The target was a DUF4160 domain-containing protein from Methylobacteriaceae.

Target sequence: MGYARLPTVLRLGSLRVVIYPADHRPAHVHMIGDGNEAVFILGCPDGPIVLRENRGFAFATVRAIARDLAGHRAHLCESWRHIHG

Starting antibody Fv, with heavy (HC) and light (LC) chains each numbered sequentially: VH: QVHLVQSGAEVKEPGSSVTVSCKASGGTLRNYGVSWVRQAPGQGLEWMGGIIPIYDLKTSAQRFQGRVTFTADESTTTVYMDLSSLRSDDTAVYYCARSYNPYNLFYPGGDETDDDSWGQGTLVTVSS VL: EIVMTQSPATLSLSSGERATLSCRASRSVETVLAWYQQKPGQAPRLLIYDASNRATGFSARFAGSGSGTEFTLTISSLQSEDSAIYYCQQLHNLHGITFGQGTKVEIK

The two are predicted to dock like this:
Amino acid sequence: MGYARLPTVLRLGSLRVVIYPADHRPAHVHMIGDGNEAVFILGCPDGPIVLRENRGFAFATVRAIARDLAGHRAHLCESWRHIHG
Amino acid sequence: QVHLVQSGAEVKEPGSSVTVSCKASGGTLRNYGVSWVRQAPGQGLEWMGGIIPIYDLKTSAQRFQGRVTFTADESTTTVYMDLSSLRSDDTAVYYCARSYNPYNLFYPGGDETDDDSWGQGTLVTVSS
Amino acid sequence: EIVMTQSPATLSLSSGERATLSCRASRSVETVLAWYQQKPGQAPRLLIYDASNRATGFSARFAGSGSGTEFTLTISSLQSEDSAIYYCQQLHNLHGITFGQGTKVEIK
């Protein structure tokens, strides 16, 4: 594929954390991997992390992803700001 | 402990609209999920939808889409449920709740959401 | 839409007996299931979350179990204050949250 690369900002095991340049507020990330996709609102800087969409991940996986995202919130919020603002 | 206080009972004509308010006392609704659930006389509970005010993130049950709107005031201590095109089978007690929501996984300081707080209920009667 | 079906509709038992309430989902909800207790004239109260975790303020006599499509609420020694209607609720699909129709528990 000879066009724009996906803006992966973090990898969590086999999953990619993606921030798209065309997305709008509130700040959010796409979790992509294992044939699944979910969207989490980050709530930068202090808001709650909220699952907005889930395509295919089991609930136990969603909870684990949310914990991992919380541990990387500062980095992810900075990446969001760099890309969008 | 937050307490949810709802607006008073209403009697409405068919085809009109109603707004039920839900105000947090001793706290905020800003960063919480607020659900609306109704119960017709002698019937079970029916989820209508909800809002997370800080994100203006709204969801409504399919049977109410196009008829129900959820909003919050600027201070996010009060949320509102607006139901339009009322008919007699909309007669029910309407509850707001800061209820269990597993998809709102991380609030500051919280592990699991195991608390809920329900308003006292608002009877809406749609006359025939 | 995920349909939640509760049985029995009414459970009439003596004080001290074990109550078993069933809830079935039309498709898997994993463990994303809650139980509520509602007494006459009152708002519902969260009793069980995530299928098996007991909410604050409820006795260890209440126990939830199950996953997928089959769930059970058990009250190990029924007391008069347990007379209520019990509802299960799936939250697996946030856009289509649904309740069961309720099981009324009565004390003889």

All structures and outcomes here were computed predictions, untested by experiment.

The first variant was HC p.Ile54Val/LC p.Val32Tyr. HC Ile54 had grazed target Gly47 and Pro48, and LC Val32 had rested against target Phe59. Once the pair was introduced, the predicted interaction weakened sharply. The antibody could not be placed reliably, so neither mutation could be singled out, and the starting design remained the parent sequence.

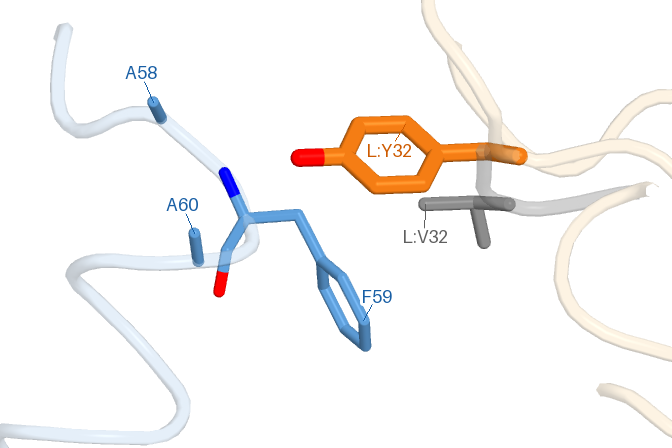
LC p.Val32Tyr is overlaid on the earlier pose, with the old side chain gray, the new one orange, and target Ala58, Phe59 and Ala60 blue. Throughout, dashed lines are the polar contacts of just the one model drawn; only those that persist from model to model count as bonds in the text.

Next came HC p.Tyr55Phe/p.Phe106Asn. HC Tyr55 had nestled among target Pro26, Ile41, Gly43, Pro48 and Val50, hydrogen bonding to the Pro48 backbone. HC Phe106 had touched target Ala66 and shared a backbone hydrogen bond with target Ile49. Carrying both mutations, the modelled complex appeared far less stable, and they were dropped. No dependable pose emerged. Losing the tyrosine hydroxyl, the ring at HC position 106, or both could have been responsible.

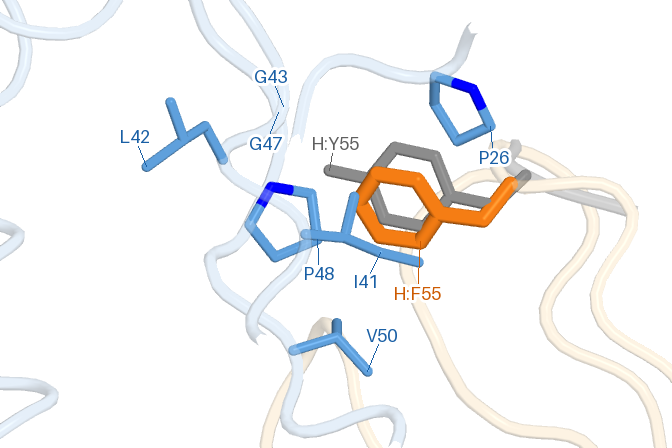
HC p.Tyr55Phe is overlaid on the earlier pose among target Pro26, Ile41, Gly43, Pro48 and Val50.

HC p.Asn104Ile replaced a CDR-H3 residue that had brushed target Pro48, Ile49 and Val50. Predicted affinity declined steeply, and the parent sequence stood. The isoleucine pressed against target Pro48 and Val50, but the antibody shifted: HC Asn31 and Tyr107 left target Pro48, and HC Phe106 lost its backbone bond to target Ile49. In this background, the added packing seemed to cost the loop its alignment.

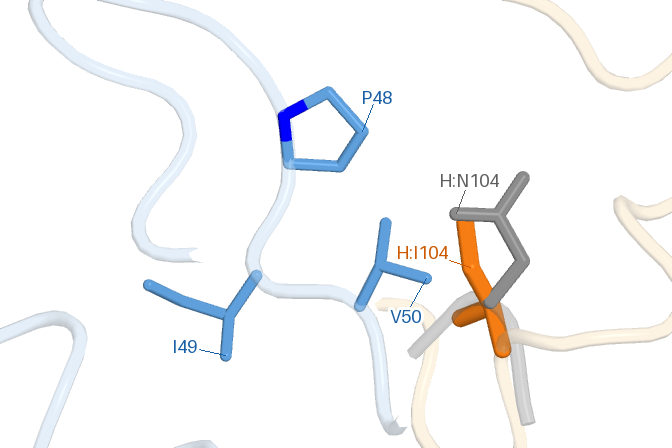
HC p.Asn104Ile is shown beside target Pro48, Ile49 and Val50.

HC p.Ser99Asn changed a CDR-H3 residue with no persistent target contact. For this variant, predicted binding was about unchanged, and it was not adopted. The asparagine also stayed clear of the target, which probably explained the tolerance.

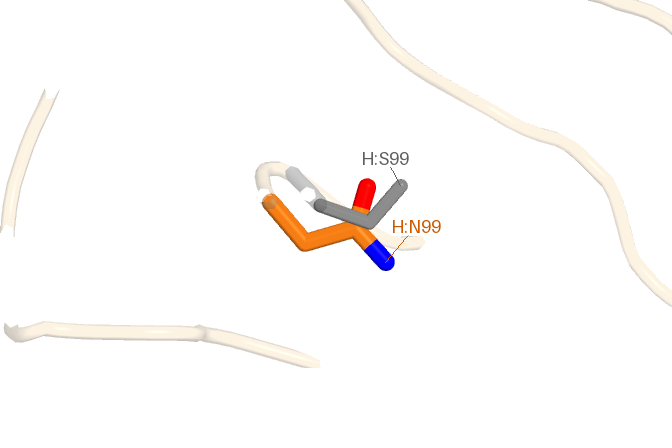
HC p.Ser99Asn is shown with no target residue near enough to draw.

HC p.Pro108Leu replaced a CDR-H3 proline lying lightly against target Asp46. The mutation was predicted to destabilize the complex severely and was discarded. There was no trustworthy pose to inspect, but proline restricts the backbone and may have helped hold the loop in shape.

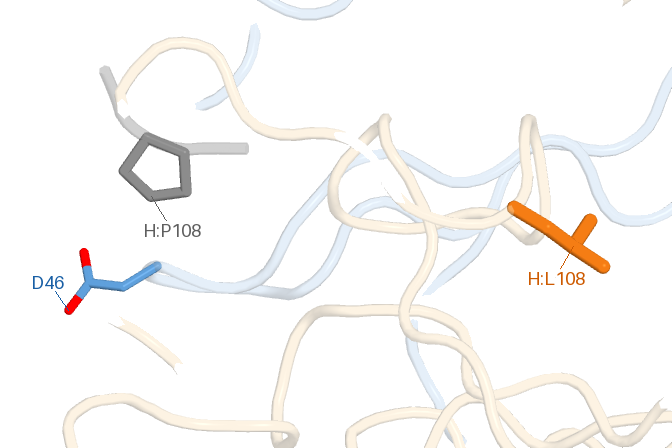
HC p.Pro108Leu is overlaid on the earlier pose near target Asp46.

LC p.Asn53Lys altered a CDR-L2 residue that had made no lasting contact with the target. By prediction, this variant bound more tightly, and it became the parent sequence. The lysine lay near target Arg63, where like charges should repel, so the contacts did not explain the gain.

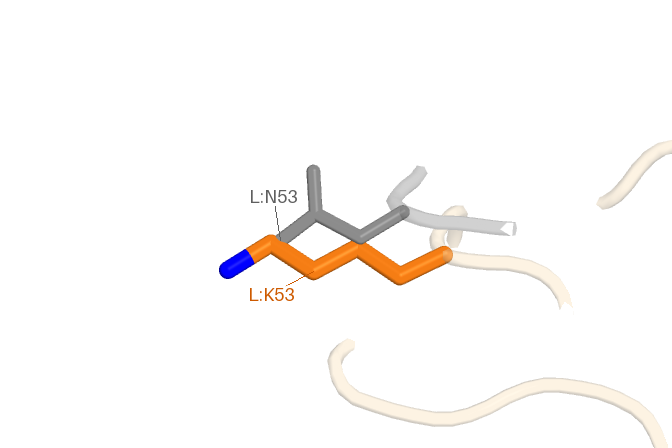
LC p.Asn53Lys is shown with no target residue close enough to include.

HC p.Ser99Asn/p.Asn104Ile combined two earlier mutations. HC Ser99 had remained off the target, while HC Asn104 had skimmed target Ile49 and Val50. Once both were introduced, the predicted interaction strengthened, and both joined the parent sequence. HC Asn99 made no steady contact, and HC Ile104 only brushed target Pro48, Ile49 and Val50. HC Pro108 settled onto target Pro48, and LC Lys53 was no longer near target Arg63, which suggested an indirect benefit. Neither mutation had helped the starting design alone, so the gain may have required their pairing, LC Lys53, or both.

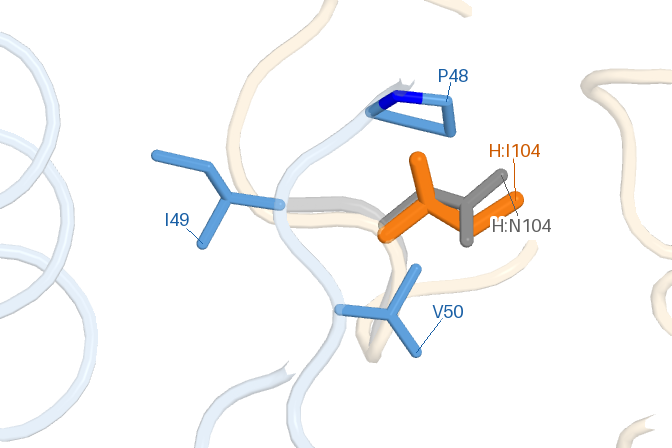
HC p.Asn104Ile in the paired variant is shown with target Pro48, Ile49 and Val50.

LC p.Glu30Val replaced a CDR-L1 glutamate that had leaned on target Ala58 and Phe59 and hydrogen bonded to the Phe59 backbone. Carrying valine, the modelled complex appeared less stable, and the glutamate was retained. Valine made no steady contact, and LC His95 lost a hydrogen bond to target Glu53, although HC Tyr100 gained one to target Arg63. The short, nonpolar side chain probably lacked both the reach and the chemistry to engage that backbone.

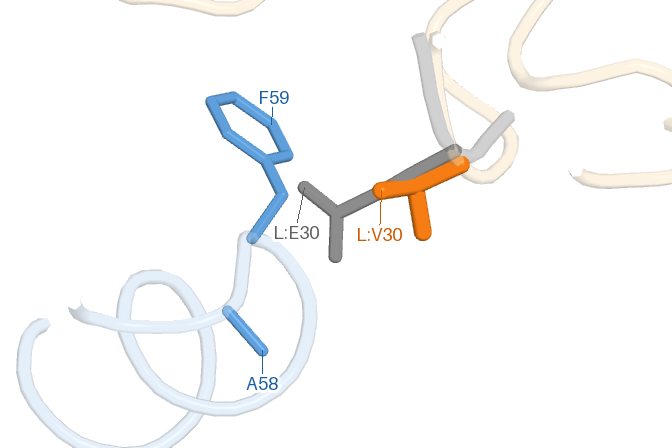
LC p.Glu30Val is shown beside target Ala58 and Phe59.

HC p.Ile54Leu revisited the CDR-H2 residue that grazed target Gly47 and Pro48. Predicted affinity showed no real departure from the parent sequence, which was kept. Leucine made the same glancing contacts, so the position of the branch seemed to matter little here.

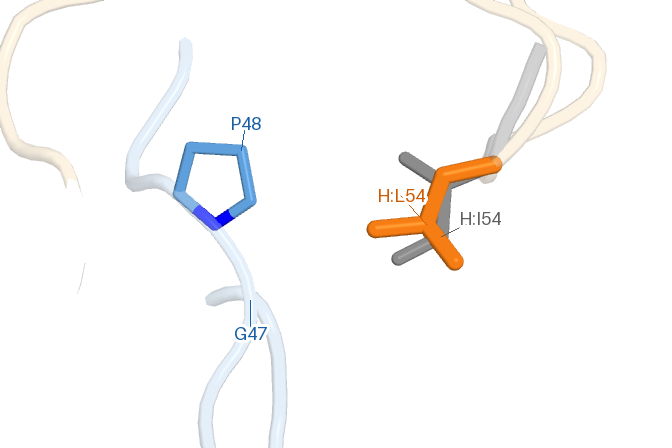
HC p.Ile54Leu is shown next to target Gly47 and Pro48.

HC p.Tyr55Leu/p.Tyr107Gln exchanged two tyrosines. HC Tyr55 had spanned its patch around target Ile41 and Pro48, while HC Tyr107 by now only skimmed Pro48. The pair greatly destabilized the computed complex and was rejected. Leucine reached only target Ile41, and glutamine made no lasting contact. The antibody shifted, bringing LC His92 onto target Phe59 but parting HC Asn31, Leu57 and Pro102 from target Pro48, Arg52 and Phe59, respectively. Loss of the HC Tyr55 anchor was a plausible cause, though this variant did not isolate it.

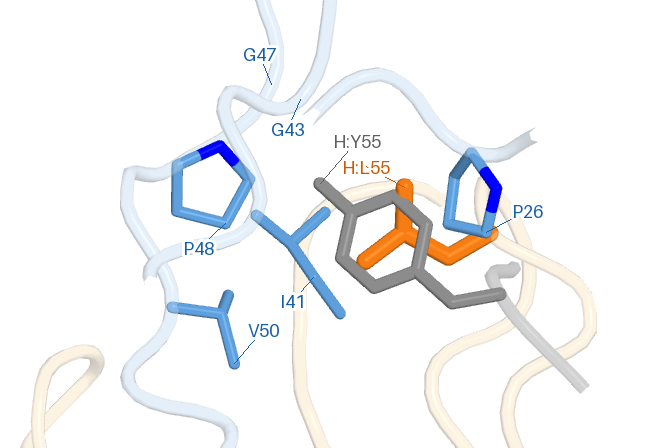
HC p.Tyr55Leu is shown among target Pro26, Ile41, Gly43, Pro48 and Val50.

HC p.Tyr55Val changed only the tyrosine that covered this patch and bonded to the backbone of target Pro48. For this variant, predicted binding deteriorated greatly, and the parent sequence stood. Valine touched only target Ile41. HC Leu57 moved from target Arg52 to Ile41, while HC Leu105 and Pro108 lost target Val62 and Pro48, respectively. A small aliphatic group apparently could not replace the broad ring and its hydrogen bond.

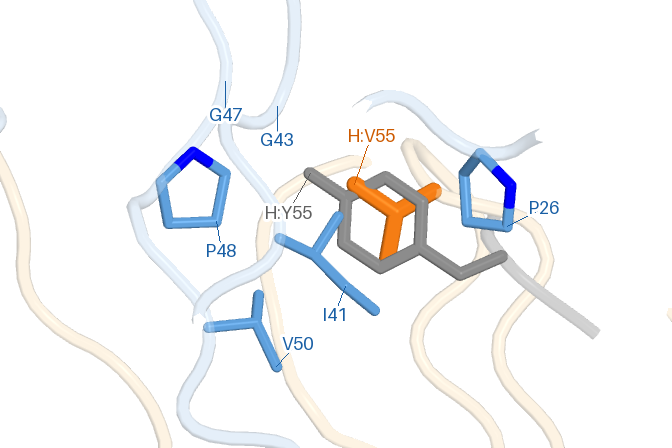
HC p.Tyr55Val is shown with target Pro26, Ile41, Gly43, Pro48 and Val50.

HC p.Tyr103Phe removed the hydroxyl from a CDR-H3 residue that had lain against target Leu51 and Phe59 and bonded backbone to backbone with Leu51. This variant was expected to bind about as tightly as the parent sequence and was not carried forward. Phenylalanine preserved all these contacts, suggesting that the ring and main chain did the work.

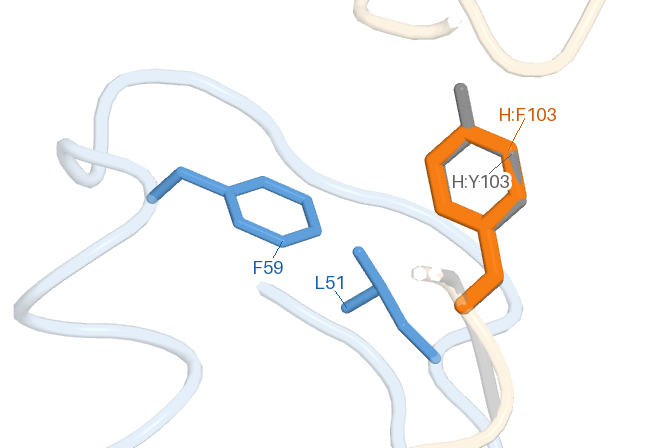
HC p.Tyr103Phe is shown against target Leu51 and Phe59.

HC p.Asn99Ser/p.Ile104Gly changed an asparagine that was off the target and an isoleucine that brushed target Pro48, Ile49 and Val50. Once the pair was introduced, the predicted interaction weakened, and it was set aside. The serine made no steady contact. The glycine gained a backbone bond to target Leu51, but HC Leu105 and Phe106 lost theirs to target Ile49, and HC Leu105 left target Phe40. Glycine may have loosened the loop, though its effect could not be separated from that of the serine.

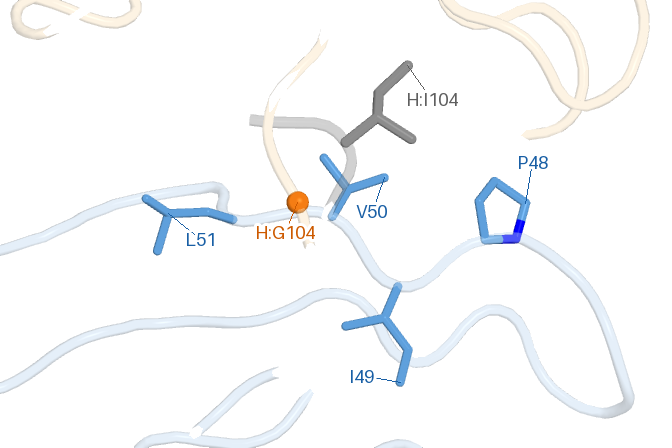
HC p.Ile104Gly is shown along target Pro48, Ile49, Val50 and Leu51.

HC p.Asn31Tyr/LC p.Val32Trp enlarged residues that had rested on target Pro48 and Phe59, respectively. Carrying both, the modelled complex appeared less stable, and neither was kept. Each held its contact and the tryptophan also reached target Leu51, but HC Tyr103 lost target Phe59. Crowding around that phenylalanine was one possible cause, although neither mutation was tested alone.

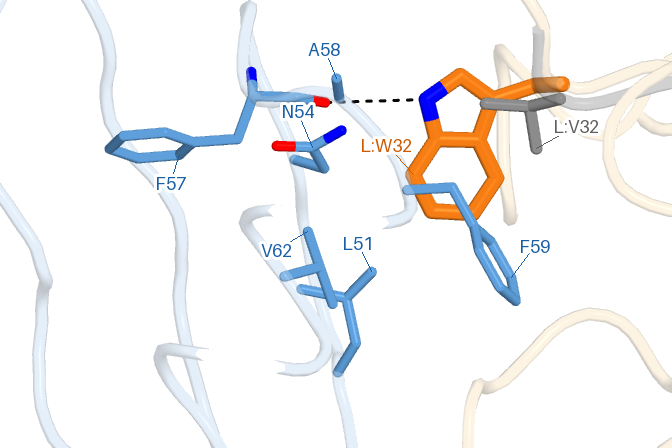
LC p.Val32Trp is shown near target Leu51, Asn54, Phe59 and Val62, with the old binder overlaid on the new pose.

HC p.Ile104Leu moved the branch of the side chain that brushed target Pro48, Ile49 and Val50. Predicted affinity declined from that of the parent sequence, and isoleucine stayed. Leucine settled onto target Pro48 while HC Pro108 lost that contact, so the two may have competed for the same surface.

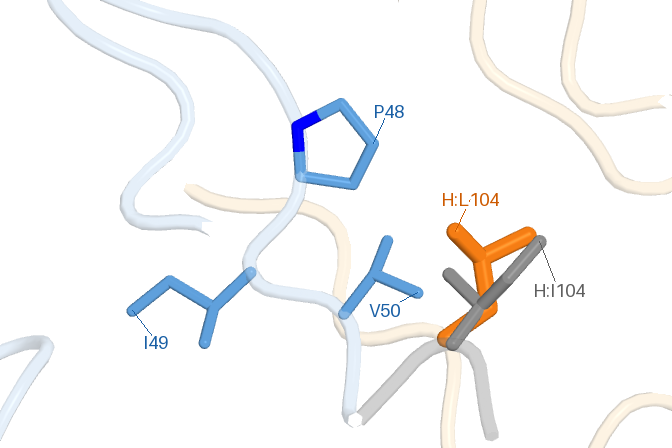
HC p.Ile104Leu is shown beside target Pro48, Ile49 and Val50.

The best design overall carried HC p.Ser99Asn/p.Asn104Ile and LC p.Asn53Lys. It was predicted to bind far better than the start, with a confidently modelled interface.

Final sequence: VH: QVHLVQSGAEVKEPGSSVTVSCKASGGTLRNYGVSWVRQAPGQGLEWMGGIIPIYDLKTSAQRFQGRVTFTADESTTTVYMDLSSLRSDDTAVYYCARNYNPYILFYPGGDETDDDSWGQGTLVTVSS VL: EIVMTQSPATLSLSSGERATLSCRASRSVETVLAWYQQKPGQAPRLLIYDASKRATGFSARFAGSGSGTEFTLTISSLQSEDSAIYYCQQLHNLHGITFGQGTKVEIK

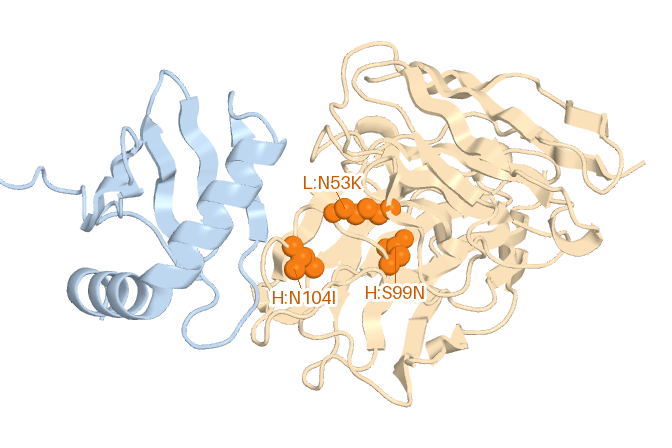
The final complex is shown with the target pale blue, the binder pale orange, and the side chains that differ from the start as orange spheres.

The predictions favored a binder whose CDR-H3 paired with the target backbone, through HC Tyr103 at target Leu51 and HC Leu105 and Phe106 at target Ile49. Nonpolar packing surrounded these bonds, with HC Pro102, Tyr103 and Leu105 and LC Val32 gathered on target Phe59. Polar links joined LC Asp50 to target Arg63 and LC His95 to target Glu53.

Among the side chains tried, the predictions preferred tyrosine at HC 55, proline at HC 108 and a long, hydrogen-bonding glutamate at LC 30. HC 103 accepted tyrosine or phenylalanine, and HC 54 isoleucine or leucine. Lysine at LC 53 helped for no evident reason, and isoleucine at HC 104 was favored only alongside it and HC Asn99. The predictions argued against smaller aliphatic residues at HC 55, against disturbing the backbone pairing with target Ile49 and, on the weaker evidence of paired mutations, against bulky aromatics at LC 32.